# Substitutions in a nanobody against a Bacillota alcohol dehydrogenase domain protein

A loop tyrosine, flanked by glycine and isoleucine, was the most distinctive residue of a site that also held several glutamates and arginines. The target was an alcohol dehydrogenase catalytic domain-containing protein from Bacillota, possibly just one domain of it. All structures and binding effects here were computed, not measured, and may be mistaken.

Target: MKATKTMKAVVIDGITPASAVHLTDAPVPRVRPGWVLVRVKAFGLNHSEQILRLEEITEGYIQKPVIPGIECVGVLEDPSDTGWQKGQTVVALMGGMGRSFDGSYADYALLPARPPRHAARRRAHRIRLPHRRPRRAIRPR

Starting nanobody: DVQLQASGGGSVQAGGSLRLSCVASQNIFDFLAMGWYRQVPGSQRERVALISDRGAKYAGSVEGRFTISRDNAKNSIYLQMNNLKPEDSAVYYCRAVDYPSYWGQGTQVTVSS

The nanobody, numbered sequentially rather than by an antibody scheme, began without a reliable placement on the target. Each variant was compared with the parent sequence, the best design up to that point.

## F31G+S52K

Combining F31G in CDR1 with S52K in CDR2 ranked worse. An aromatic ring went and a positive charge arrived, but neither design docked convincingly, so contacts could not explain the result.

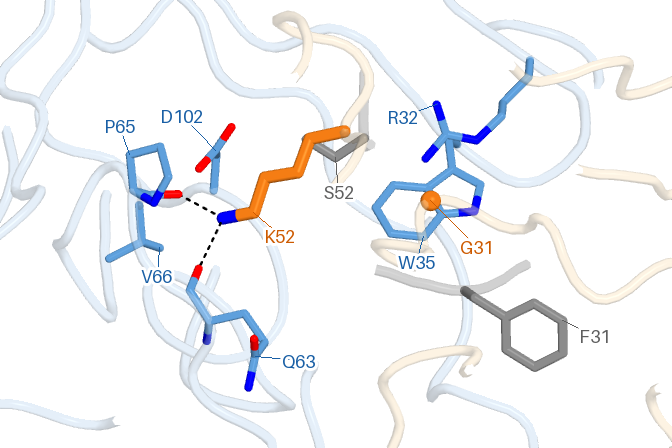
F31G+S52K near target R32, W35, Q63, P65, V66 and D102, with the parent overlaid on the variant's pose, old side chains gray, new ones orange and target residues blue. Each close-up shows one of several predicted models, with close polar atoms joined by dashes; the text follows the consensus of the predictions, so the two can differ.

## D30Q+D98T+Y99R

D30Q+D98T+Y99R was expected to hurt binding. It made CDR1 and CDR3 more positive, but the nanobody's position remained uncertain, and so did the cause.

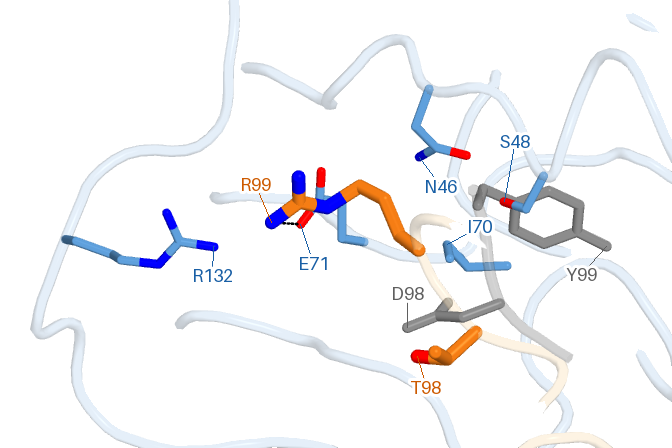
D98T and Y99R with target N46, S48, I70, E71 and R132, the parent overlaid on the variant's pose.

## L32R+A33P+Y99I

The variant carrying L32R+A33P+Y99I also ranked below the start. CDR1 gained a charge and a rigid proline while CDR3 lost a ring, again with no trustworthy interface to interpret.

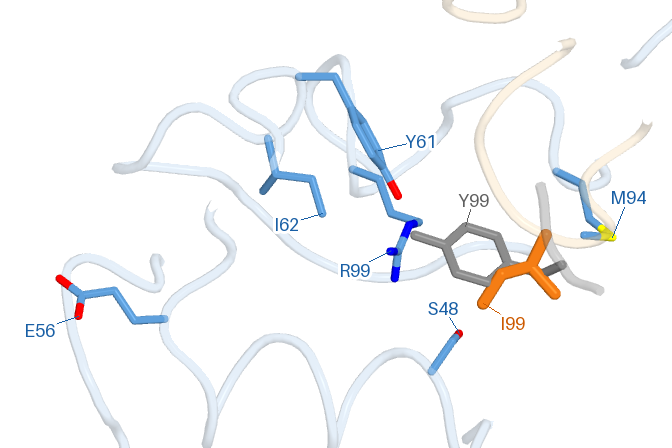
Y99I among target S48, E56, Y61, I62, M94 and R99.

## F29D

F29D, in CDR1, ranked far better and became the parent sequence. The nanobody now had a credible pose, with its L32, L50, S52, R54 and V97 gathered around target Y61. The new aspartate itself made no consistent target contact, so its effect was probably indirect. Exchanging a hydrophobic ring for a small acid may have altered the loop's shape or suited the target's nearby positive charge.

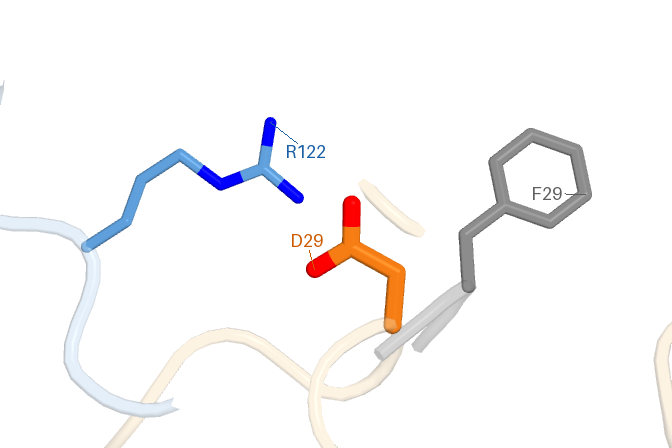
F29D beside target R122.

## S101Y

In CDR3, S101Y was expected to hurt substantially. The serine had made no regular contact with the target, yet with tyrosine the pose became unreliable. Perhaps the larger ring could not be accommodated in this version of the loop.

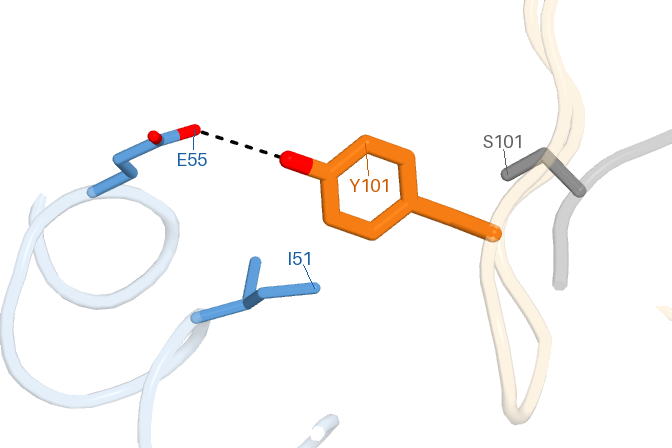
S101Y with target I51 and E55.

## L50Y+R54F+K57R

The CDR2 substitutions L50Y+R54F+K57R ranked far worse. In the parent sequence, L50 and R54 lay against target Y61, while K57 only grazed target G60. R54 also hydrogen-bonded to target Q63 and the backbone of target S100, which phenylalanine's side chain cannot do. That loss, or crowding at position 50, may explain why no convincing pose remained.

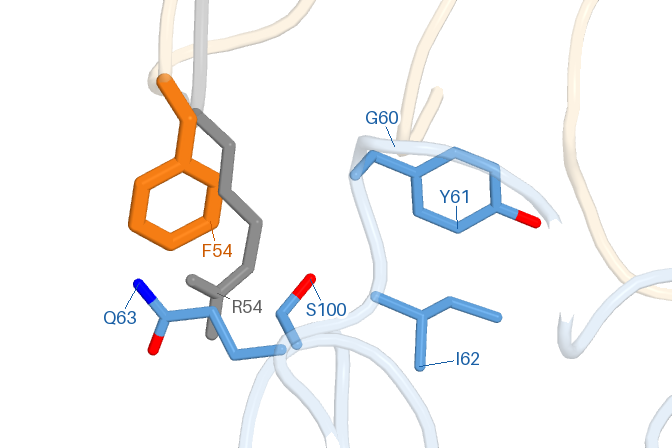
R54F near target G60, Y61, I62, Q63 and S100.

## K57T+D98M

A large drop in rank followed K57T+D98M. Binder K57 and D98 had merely brushed target G60 and M94, respectively, yet replacing these two charged residues left the docking uncertain. Such slight contacts did not account for the damage.

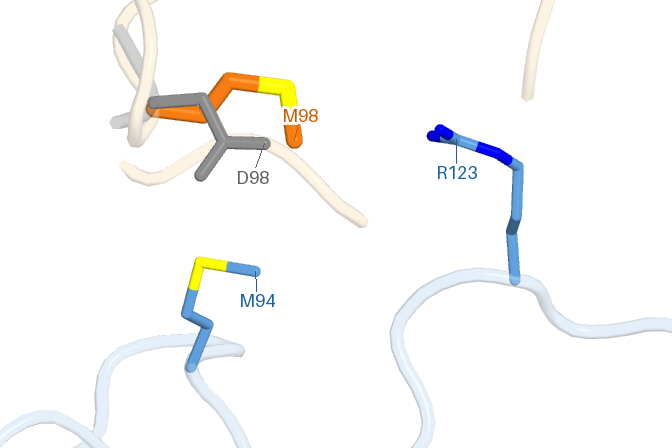
D98M with target M94 and R123, the variant overlaid on the parent's pose.

## R95A

R95A alone ranked far worse. This arginine at the base of CDR3 had only skimmed target Y61, but without it the nanobody lacked a dependable placement. Its length or charge may have supported the loop or complemented nearby target acids.

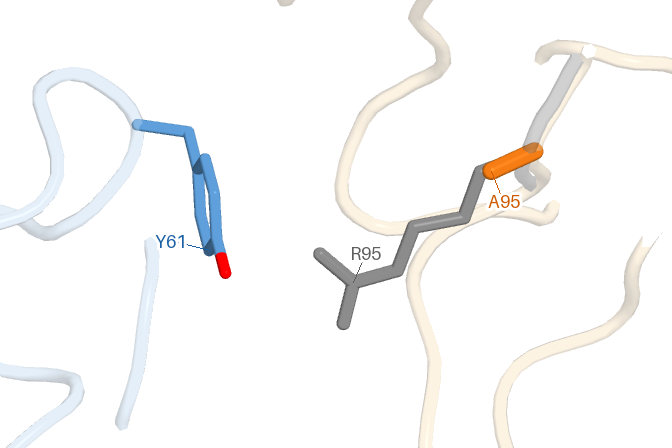
R95A beside target Y61, the variant overlaid on the parent's pose.

## S52N+V97M

S52N+V97M was expected to hurt badly. Both original side chains had rested against target Y61, and with larger replacements the pose was no longer credible. Crowding around the ring was a plausible cause, though neither substitution was tested separately.

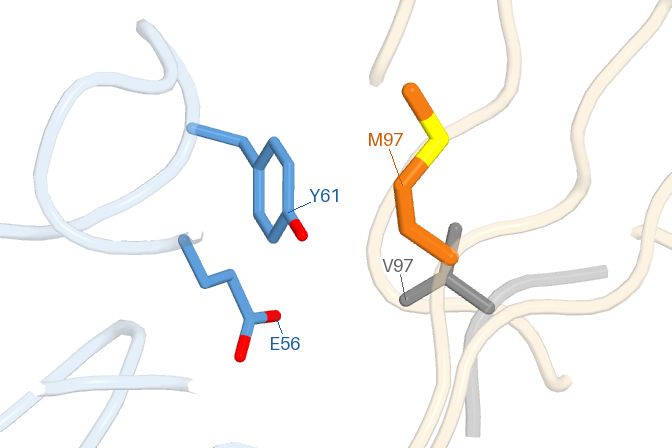
V97M with target E56 and Y61.

## Q26N+N27W

With Q26N+N27W in CDR1, the ranking was essentially unchanged, and the F29D design remained the parent sequence. Neither position had consistently reached the target before. Now binder N26 grazed target R123 and W27 lay against target R121. Tryptophan offers arginine a broad aromatic face, but the added contact brought no evident advantage here.

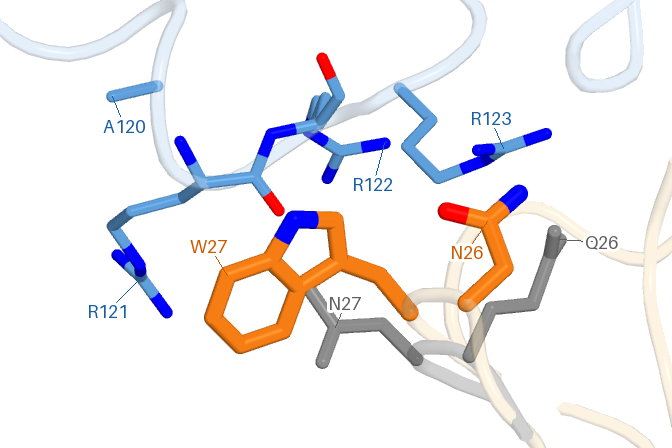
Q26N+N27W alongside target A120, R121, R122 and R123.

## D29Q+L32M

D29Q+L32M ranked worse. Binder position 29 still had no lasting contact. At position 32, methionine kept leucine's packing against target Y61 and R99 but exchanged target S100 for G96. Either the lost negative charge or the more flexible side chain could have been responsible.

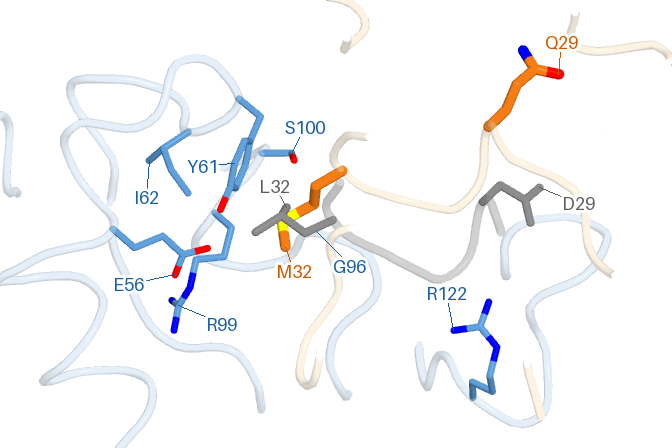
D29Q+L32M with target E56, Y61, I62, G96, R99, S100 and R122.

## L32Y+R54W+Y99D

Changing all three CDRs with L32Y+R54W+Y99D was expected to hurt greatly. Binder L32 and R54 had both touched target Y61, while Y99 had packed against target S48, E56, I70 and R99, hydrogen-bonding to E56 and R99. The variant had no reliable pose, perhaps because it crowded Y61 with rings or put an acid near E56.

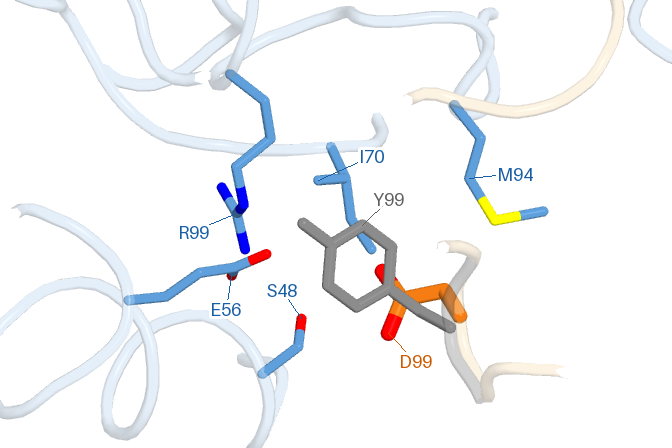
Y99D with target S48, E56, I70, M94 and R99, the variant overlaid on the parent's pose.

## V97A+S101Y

The CDR3 pair V97A+S101Y ranked better and joined F29D in the parent sequence. Alanine kept valine's contact with target Y61, and Y101, unlike serine, packed against target E56. The pose shifted: binder R95 formed a salt bridge with target E59, and binder Y99 gained packing against target M94 and a hydrogen bond to the backbone of target G96. In exchange, Y99 left E56, and binder R54 stopped packing against target Q63.

Since S101Y alone had ranked far worse, the smaller residue at 97 may have allowed an arrangement that accommodated the tyrosine. V97A was never tried alone.

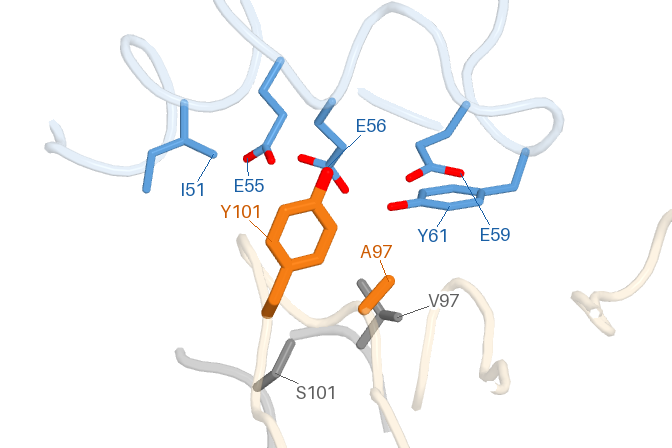
V97A+S101Y with target I51, E55, E56, E59 and Y61.

## Q26N+N27W+P100G

Q26N+N27W+P100G was expected to help, and all three substitutions were carried forward. Binder W27 packed against target H118 and R121, where asparagine had only brushed H118. Position 26 moved its glancing contact from target R122 to R123. Glycine gave up most of proline's packing against target S48 and I51, but neighbouring binder Y101 gained contact with target E55 and a hydrogen bond to target E59.

A more flexible CDR3 may have let Y101 settle. However, the CDR1 pair's earlier neutral result came from a different parent sequence, so P100G could not be given sole credit.

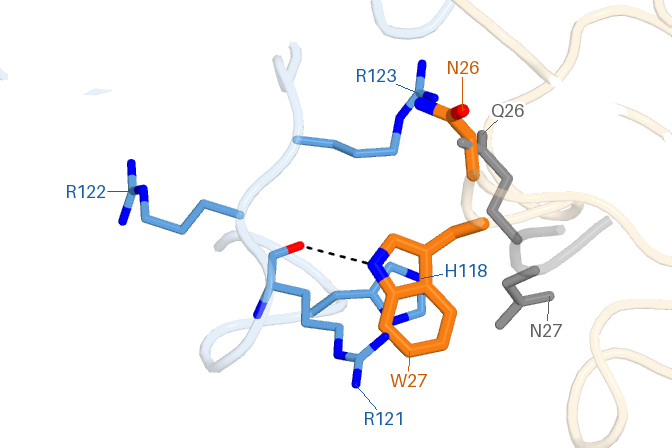
Q26N and N27W near target H118, R121, R122 and R123.

## D98T

D98T ranked worse and was not kept. Binder D98 had by now formed a salt bridge with target R123, whereas neutral threonine just grazed target M94. The pose moved, and binder D29 lost a hydrogen bond to target H118, suggesting that the charge pair had helped position CDR1 too.

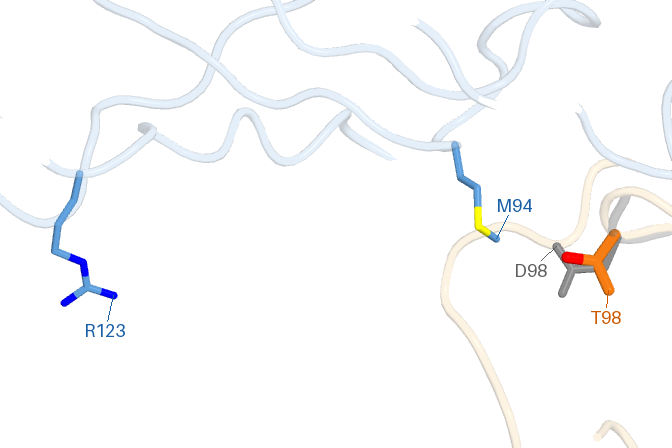
D98T with target M94 and R123.

## What this target wanted from a binder

The best design carried Q26N+N27W+F29D+V97A+P100G+S101Y. It ranked far better than the start, although its interface was predicted with only moderate confidence.

Final nanobody: DVQLQASGGGSVQAGGSLRLSCVASNWIDDFLAMGWYRQVPGSQRERVALISDRGAKYAGSVEGRFTISRDNAKNSIYLQMNNLKPEDSAVYYCRAADYGYYWGQGTQVTVSS

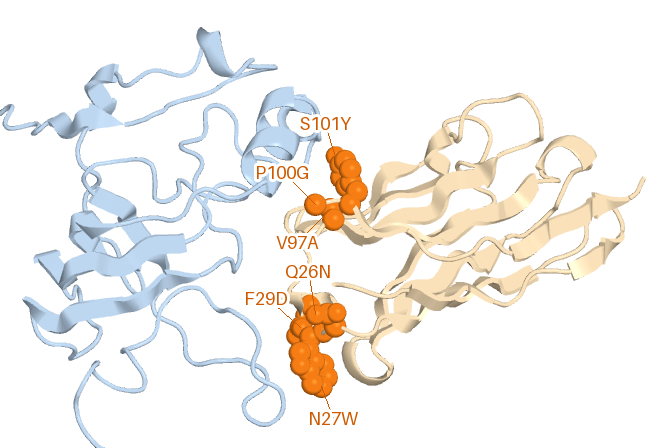
The whole final complex, with the target pale blue, the binder pale orange and side chains that differ from the start as orange spheres.

The predictions favored surrounding target Y61 with binder L32, A33, L50, R54 and A97: aliphatic side chains and one long arginine. Aromatics suited other positions. Binder Y99 packed against target I70, M94, G96 and R99 and hydrogen-bonded to the G96 and M97 backbone. Binder W27 met target H118 and R121, while binder Y101 engaged target E55, E56 and E59.

They also favored complementary polar partners, with binder R95 and framework R47 pairing with target E59, and binder D29, D30 and D98 meeting target H118, R117 and R123, respectively.

The predictions argued against removing the binder's charge at 95 or 98, and against tyrosine at 101 while valine remained at 97. Less certainly, because those substitutions came in combinations, they disfavored replacing binder Y99 or adding bulk around target Y61.